We start with a 66-residue helical minibinder, sitting against helices of the bacterial large ribosomal subunit protein bL17.

Here is the target: MFNKEMRHHNTKRKFGRETNQRKALMKSLAVNLIKNDKIKTTEAKAKELRPFIEKLVTKAKGGDLAKRRIVASVIGILSTKKLFDKIAPKYKDRNGGYTRITKMPRRKTDGSKISIIEFV

And here is the starting binder: SEEEDMERIYRAWEEVKKLGPEEQARRIKELIREGLSEDAFELLKFAAKYMVPSDVFEEIMREARQ

Co-folded model of the target and the binder:
């Protein structure tokens, strides 16, 4: 029984898949944060998400159409609309510091460090 | 100007979205070699990081750091 194509598929892409899965997770967390204005997640994920989301807000503050279109290709049209039309305008007079990370008590079920990341 | 660089990136990105990974790498590296304002480069880096395969993005970034 020869399974070269399936093995080649799994082996060749394993490292890239894990990194791409993490990028997809960051995009999903950003979409959720934009949708809900705050999210609860692990401290590690919140710290990784912060630079990504703050760069998005900075790109959105100018209202540049080219930036809007490119951001939409990454996080989708709906999230981009809220980011550009509702979220970013609140920060037109501020440079950076658009989010806050607040530590929560550890989750008792597994001891995870939990934080809330939210727009300020 | 930044506005011209932004429009150049957007038009190129419309083409890049349609390309396979190897051609994406070539086109993005070409854009970087042509020169970009700091803001335009950050936008391109953002788009590439989240839209092209990770090995392609790392190749692009290796070139950009030179």
């Amino acid at each position: 029984m020869f399974n070269k194509e399936m093995r080649h598929h799994n082996t060749k892409r394993k490292f890239g898949r894990e990194t791409n899965q993490r990028k997809a997770l960051m995009k999903s967390l950003a979409v959720n944060l934009i949708k809900n204005d705050k999210i609860k997640t692990t401290e590690a994920k919140a710290k990784e998400l912060r630079p990504f989301i703050e760069k998005l807000v900075t790109k959105a503050k100018g209202g540049d159409l080219a930036k809007r279109r490119i951001v939409a290709s990454v996080i989708g049209i709906l999230s981009t609309k809220k980011l550009f039309d509702k979220i970013a305008p609140k920060y037109k007079d501020r440079n950076g510091g658009y989010t806050r990370i607040t530590k929560m008590p550890r989750r008792k079920t597994d001891g995870s460090k939990i934080s809330i990341i939210e727009f300020v | 100007s930044e506005e011209e660089d932004m429009e150049r990136i957007y038009r190129a990105w419309e083409e890049v979205k349609k390309l396979g990974p190897e051609e994406q790498a070539r086109r993005i590296k070409e854009l970087i070699r042509e020169g970009l304002s700091e803001d335009a480069f950050e936008l391109l880096k953002f788009a590439a990081k989240y839209m092209v395969p990770s090995d392609v993005f790392e190749e692009i970034m290796r070139e950009a750091r030179q």

Helix 1 of the binder lays Met6, Tyr10 and Trp13 along the target's stretch from Ala66 to Ser73. Helix 3 sets Leu43, Phe46, Tyr50 and Met51 on a nonpolar, lysine-fringed patch made of the target's Phe52, Leu56, Ile70 and Val74. From helix 4, Ser54 reaches the target's Thr19, Asn20 and Lys23. Every structure and outcome here is a computed prediction, untested by experiment. Each mutant is built on the current lead, the best design so far, and compared with it.

The first substitution is Tyr50Glu, in helix 3. The tyrosine rests against the target's Lys23, Lys27, Phe52 and Val74, with a backbone hydrogen bond to Lys27. Predicted affinity for the target worsens. The mutant has no reliable placement, so we can only infer that a short, charged side chain is a poor replacement for a ring on this nonpolar surface, even with lysines nearby.

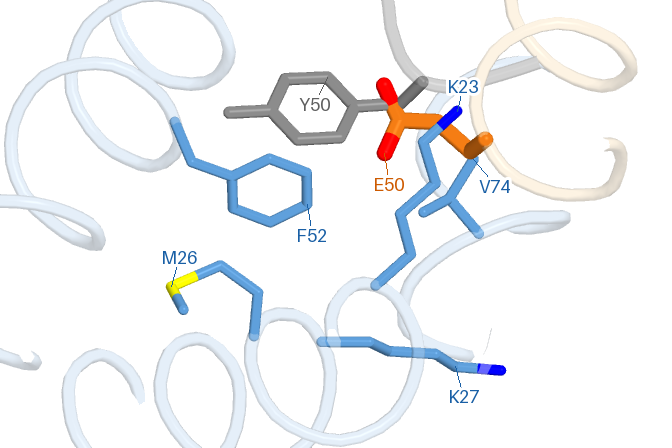
Tyr50Glu, with the old side chain in gray, the new one in orange, and the target's Lys23, Met26, Lys27, Phe52 and Val74 in blue. Here and below, any dashes link polar atoms that lie close in one sampled model; only those that persist from model to model count as bonds in the text.

One turn back along the helix comes Phe46Arg. The phenylalanine lies among the target's Phe52, Leu56, Lys59 and Val74. The computed verdict is a loss. Again the binding arrangement is uncertain. Arginine probably gives up nonpolar packing while bringing a positive charge close to Lys59.

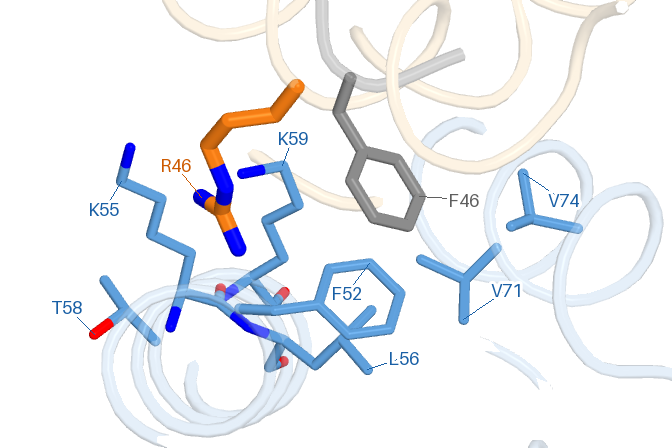
Phe46Arg, laid onto the earlier design's pose, with target residues including Phe52, Leu56, Lys59 and Val74.

Over in helix 1 we have Trp13Leu. The tryptophan leans on the target's Ile70 and hydrogen-bonds to Ser73. The substitution seems to leave predicted affinity intact. Leucine only grazes Ile70, but the binder's Met6 and Ile9 now meet that residue, and Met6 also reaches the target's Ala66, which may compensate. The current lead keeps its tryptophan.

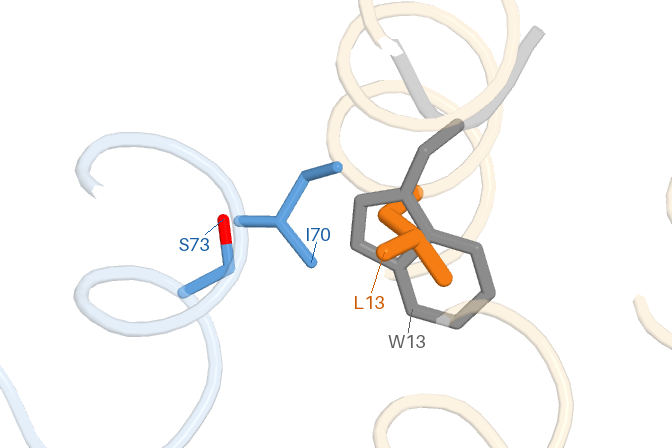
Trp13Leu beside the target's Ile70 and Ser73.

Asp39Ile replaces a helix 3 aspartate that forms a salt bridge with the target's Lys67. Modelled affinity goes down. There is no dependable complex to inspect, but isoleucine cannot pair with a lysine's charge, and a polar residue may simply suit this edge of the interface better.

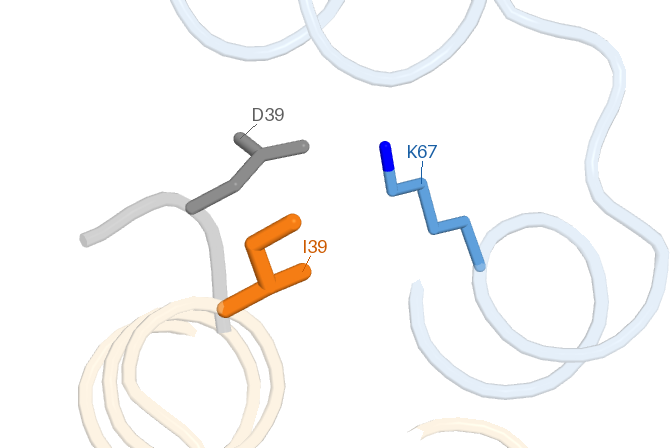
Asp39Ile with the target's Lys67.

Tyr50Phe removes just the hydroxyl from the ring lying against the target's Lys23, Lys27, Phe52 and Val74. The prediction comes out neutral, so the substitution is set aside. Phenylalanine loses Lys27 but keeps the others. Elsewhere, the binder's Ile9 gains the target's Ile70, and its Met51 leaves the target's Ser73. The ring appears to do much of the work at this position.

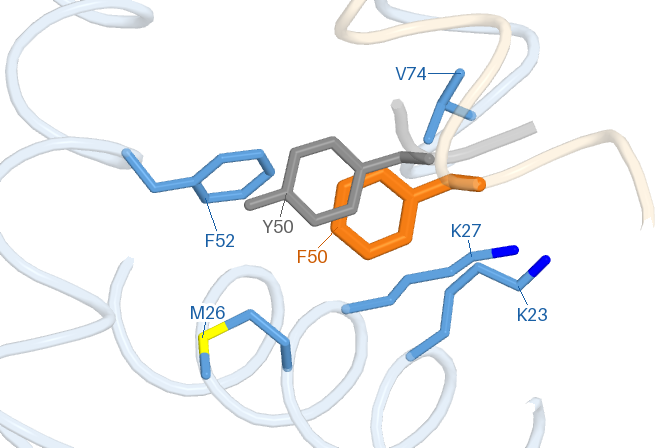
Tyr50Phe among the target's Lys23, Met26, Lys27, Phe52 and Val74.

Now take Ile9Ser, in helix 1, where the isoleucine only brushes the target's Ile70. This appears to diminish predicted affinity, and the binder can no longer be placed with confidence. So slight a contact hardly explains that. Perhaps isoleucine helps hold the binder's own helices together, a job a small polar serine would do poorly.

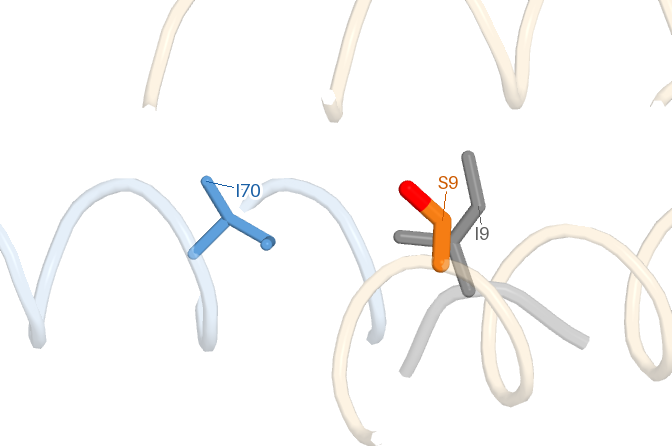
Ile9Ser with the target's Ile70.

Met51Val changes a helix 3 residue that presses on the target's Ser73 and Val74. Predicted affinity improves, and this mutant becomes the current lead. Valine touches the same residues only lightly, so added contact is not the explanation. A compact side chain may be easier to accommodate here than a long, flexible methionine.

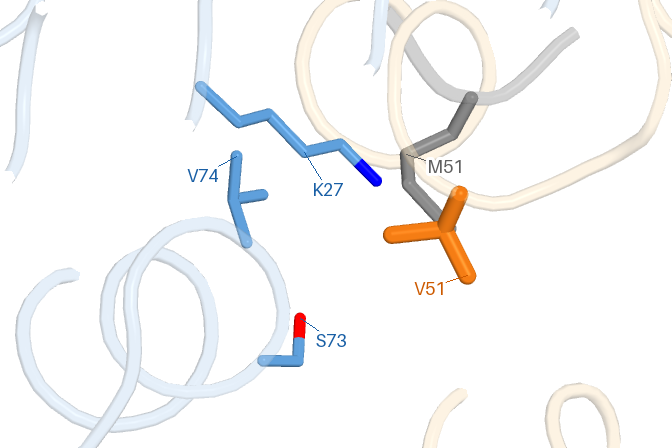
Met51Val near the target's Lys27, Ser73 and Val74.

With Val51 in place, we return to Tyr50Phe. Here the tyrosine contacts the target's Lys23, Phe52 and Val74 and has its backbone hydrogen bond to Lys27. The modelled verdict is a loss. Phenylalanine keeps the packing, but that bond disappears. The binder's Tyr10 gains contact with the target's Ile70 as Trp13 loses it, and the binder's Val52 adds a backbone hydrogen bond to the target's Lys23. Since the same substitution was neutral earlier, its cost probably depends on how the surrounding residues seat the helix.

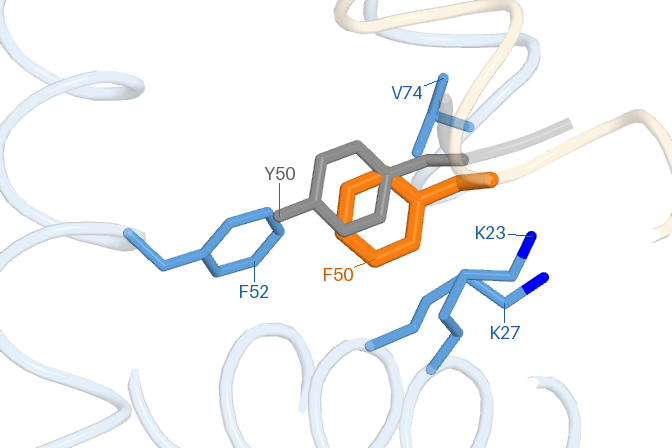
Tyr50Phe with the target's Lys23, Lys27, Phe52 and Val74.

The next mutant pairs Lys17Arg in helix 1 with Ala47Leu in helix 3. The lysine skims the target's Ser73, and the alanine sits against Ile70. Together they seem to diminish predicted affinity sharply, leaving no trustworthy bound structure. Leucine may be too bulky for the space beside Ile70, though we cannot separate its effect from the arginine's.

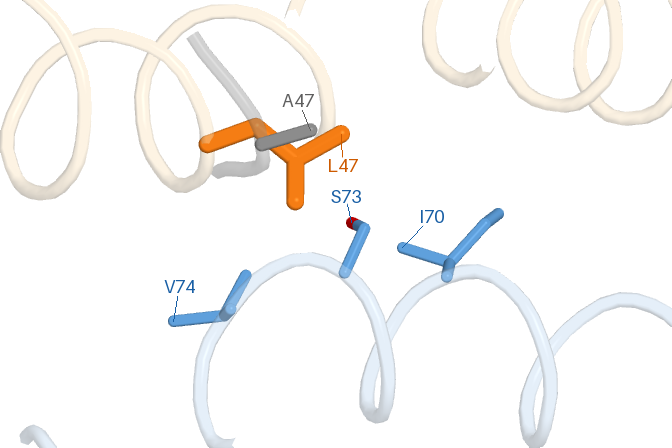
Ala47Leu facing the target's Ile70, Ser73 and Val74.

Leu43Gly acts on a helix 3 leucine nestled among the target's Lys59, Lys67 and Ile70. Computed affinity falls steeply, and no convincing placement emerges. Glycine has no side chain to cover Ile70 or the lysines' hydrocarbon stems, and it tends to destabilize helices. Both effects could contribute.

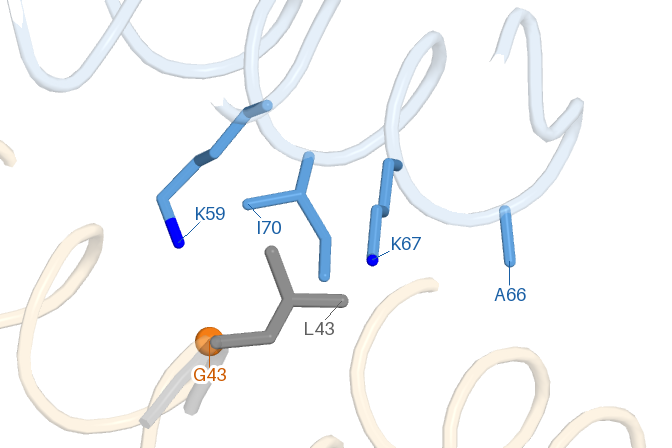
Leu43Gly with the target's Lys59, Ala66, Lys67 and Ile70.

Tyr10Ala acts on a helix 1 tyrosine that lies against the target's Arg69 and hydrogen-bonds to it. The verdict is a large predicted gain, and Ala10 joins Val51 in the current lead. Alanine gives up the hydrogen bond but packs against both Ala66 and Arg69 of the target. A small residue that favors helices plausibly lets the two surfaces fit more comfortably.

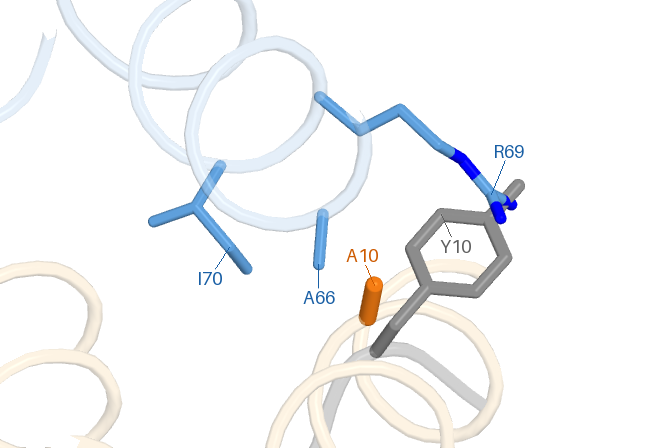
Tyr10Ala beside the target's Ala66, Arg69 and Ile70.

On that background comes Tyr50Ser, where the ring contacts the target's Lys23, Lys27, Phe52 and Val74. The substitution looks to reduce modelled affinity greatly. Serine retains the backbone hydrogen bond to Lys27 but packs only against Val74. The binder's Phe46 also loses the target's Val74, although its Val52 gains a backbone bond to the target's Lys23. Backbone bonds apparently cannot make up for the surface a ring covers.

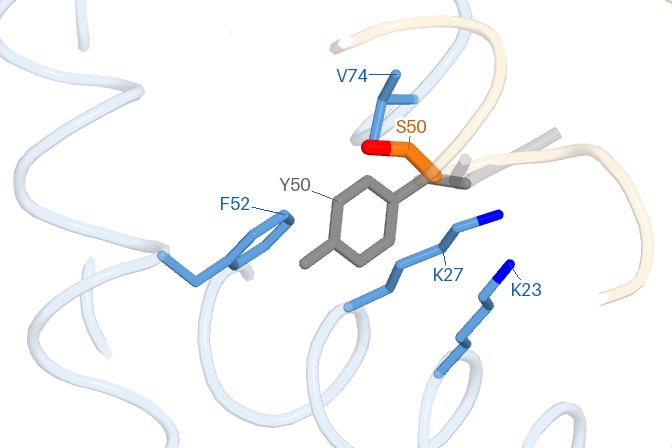
Tyr50Ser among the target's Lys23, Lys27, Phe52 and Val74.

Leu43Ile moves the branch point of a side chain that now touches the target's Lys67 and Ile70. Expected affinity is maintained, and the current lead stands. Isoleucine keeps those partners and adds Lys59. The binder's Met6 gains the target's Ala66, and its Asp39 recovers the salt bridge to Lys67, while the target's Ile70 trades the binder's Trp13 and Ala47 for Ala10. Nonpolar bulk at position 43 seems to matter more than exact shape.

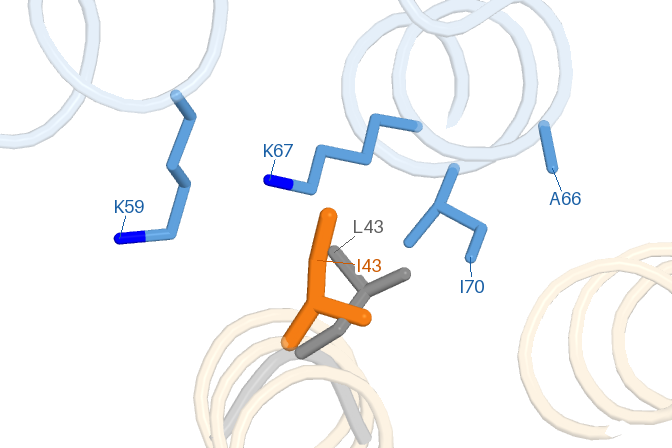
Leu43Ile with the target's Lys59, Ala66, Lys67 and Ile70.

Now Glu14Trp in helix 1 arrives with Ala47Val in helix 3. The glutamate just reaches the target's Arg69, and the alanine rests on Ile70. The computed result is a heavy loss. Tryptophan likewise only grazes Arg69, while valine contacts the target's Ile70 and Val74. The binder's Phe46 exchanges Val74 for the target's Lys55, and its Ile9 and Ala10 meet Ile70 as Trp13 leaves it. Valine may be wedging the helices into a poorer fit. Both mutants that enlarge Ala47 fare badly, but neither isolates that change.

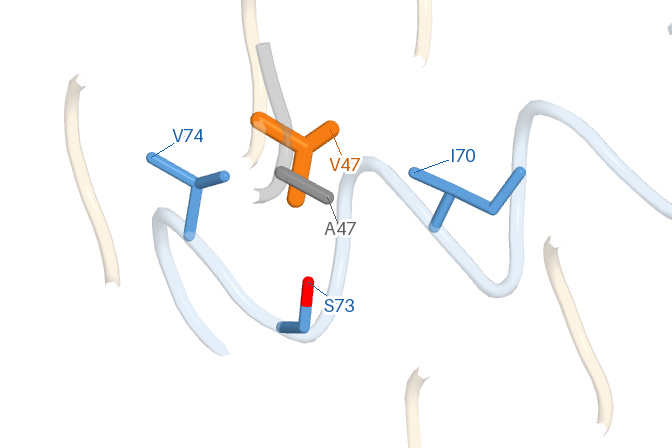
Ala47Val facing the target's Ile70, Ser73 and Val74.

Met6Asn and Glu7Arg change neighbors early in helix 1. The methionine lies against the target's Lys67, and the glutamate lightly touches Ala66 and Arg69. The pair seems to enhance predicted affinity, and both are carried forward. Asparagine makes only glancing contact with the target's Asp64, Ala66 and Lys67, and arginine with Ala66. These contacts do not explain the gain, and we cannot credit either substitution alone.

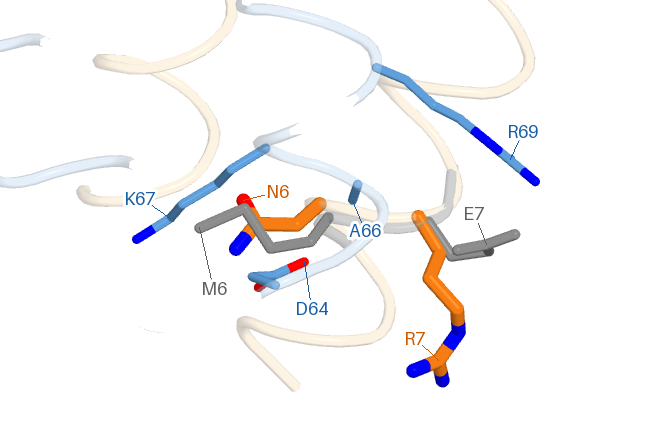
Met6Asn and Glu7Arg near the target's Asp64, Ala66, Lys67 and Arg69.

We come back to Trp13Leu, with the tryptophan still against the target's Ile70 and hydrogen-bonded to Ser73. Modelled affinity improves, and Leu13 enters the current lead. Leucine now packs against Ile70 and Ser73. Along helix 1, Ile9 meets the target's Ile70, Glu14 forms a salt bridge with its Arg69, and Lys17 hydrogen-bonds to its Ser73 backbone. The binder's Ala10, Phe46 and Ala47 lose the target's Ala66, Val74 and Ile70, respectively. This substitution was neutral in the starting design, so the intervening changes may be what lets a smaller residue settle helix 1 more snugly.

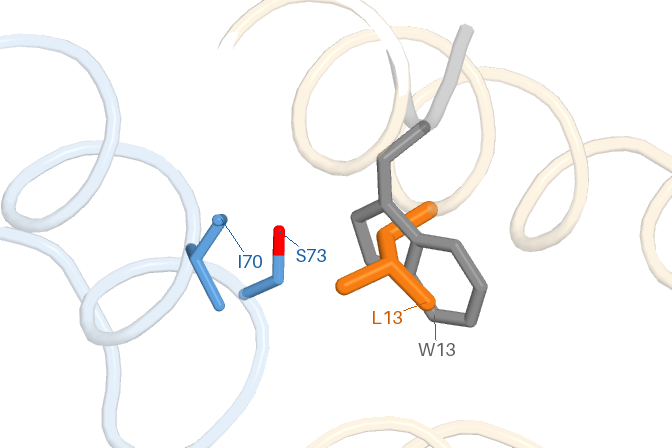
Trp13Leu with the target's Ile70 and Ser73.

Leu43Ile also returns, with the leucine now contacting the target's Lys59, Lys67 and Ile70. The predicted verdict is neutral, and leucine stays. Isoleucine lets go of Lys67 but holds Lys59 and Ile70, which again suggests some freedom of shape here.

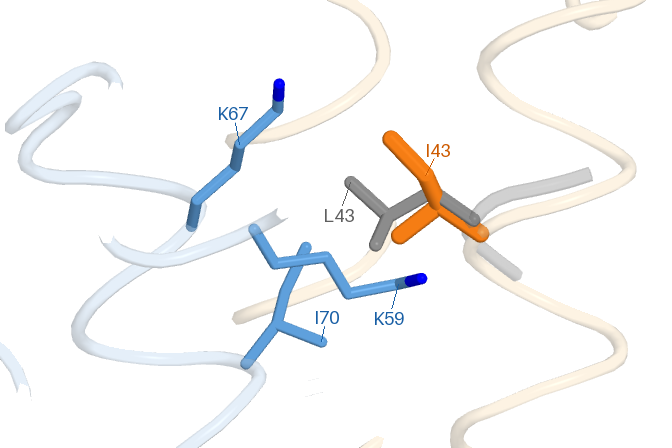
Leu43Ile beside the target's Lys59, Lys67 and Ile70.

Consider Leu43Phe together with Tyr50Phe. The leucine meets the target's Lys59, Lys67 and Ile70, and the tyrosine its Lys23, Lys27, Phe52 and Val74. The combination appears to leave computed affinity about where it was, and neither substitution is kept. Both phenylalanines preserve those contacts, and Phe50 retains the backbone bond to Lys27 while adding the target's Met26. The binder's Asn6 reaches the target's Ile70 and its Ser54 hydrogen-bonds to Lys23, but its Leu13 loses Ile70 and its Phe46 loses Lys59. Each ring may be tolerated, or their effects may cancel.

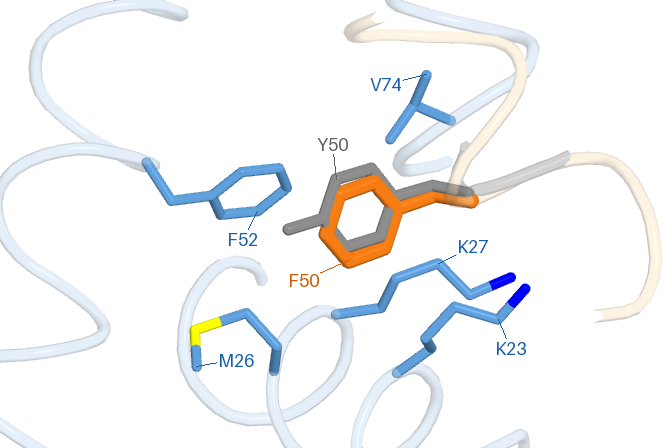
Tyr50Phe with the target's Lys23, Met26, Lys27, Phe52 and Val74.

The best design overall therefore carries Met6Asn, Glu7Arg, Tyr10Ala, Trp13Leu and Met51Val. It is predicted to bind far better than the start, with a confidently modelled interface.

Here is its sequence: SEEEDNRRIARALEEVKKLGPEEQARRIKELIREGLSEDAFELLKFAAKYVVPSDVFEEIMREARQ

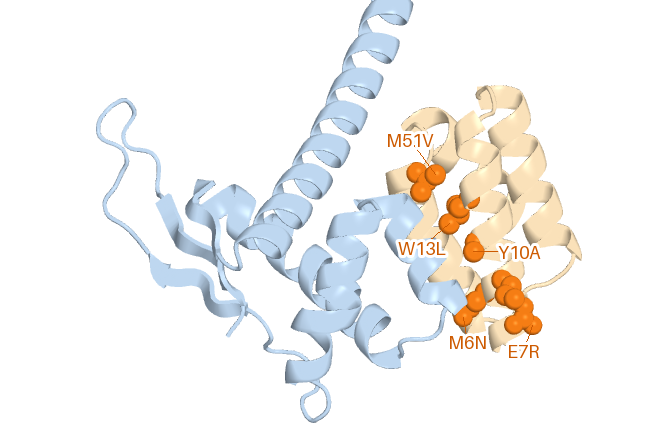
The whole final complex, with the target in pale blue, the binder in pale orange, and the side chains that differ from the start as orange spheres.

So what does this target want from a binder? The predictions favor a nonpolar face on helix 3. That means phenylalanine at 46 against the target's Phe52 and Leu56, and an aromatic ring at 50 against its Phe52 and Val74, with tyrosine the safer choice. Position 43 needs nonpolar bulk over the target's Ile70, and leucine and isoleucine serve about equally. Compact valine is preferred to methionine at 51.

On helix 1 they favor alanine at 10, keeping isoleucine at 9, the Asn6 and Arg7 pair, and, with the other changes present, leucine at 13. Polar contacts border the packing: the binder's Glu14 and Lys17 engage the target's Arg69 and Ser73, its Lys49 and Val52 make backbone bonds to the target's Lys23, and its Ser54 bonds to the target's Asn20.

The predictions argue against putting charge at 46 or 50, cutting 9 or 50 down to serine or 43 to glycine, and replacing Asp39 with isoleucine. More tentatively, they argue against enlarging Ala47. And because a substitution can fare differently as its neighbors change, a neutral one is worth revisiting in a new background.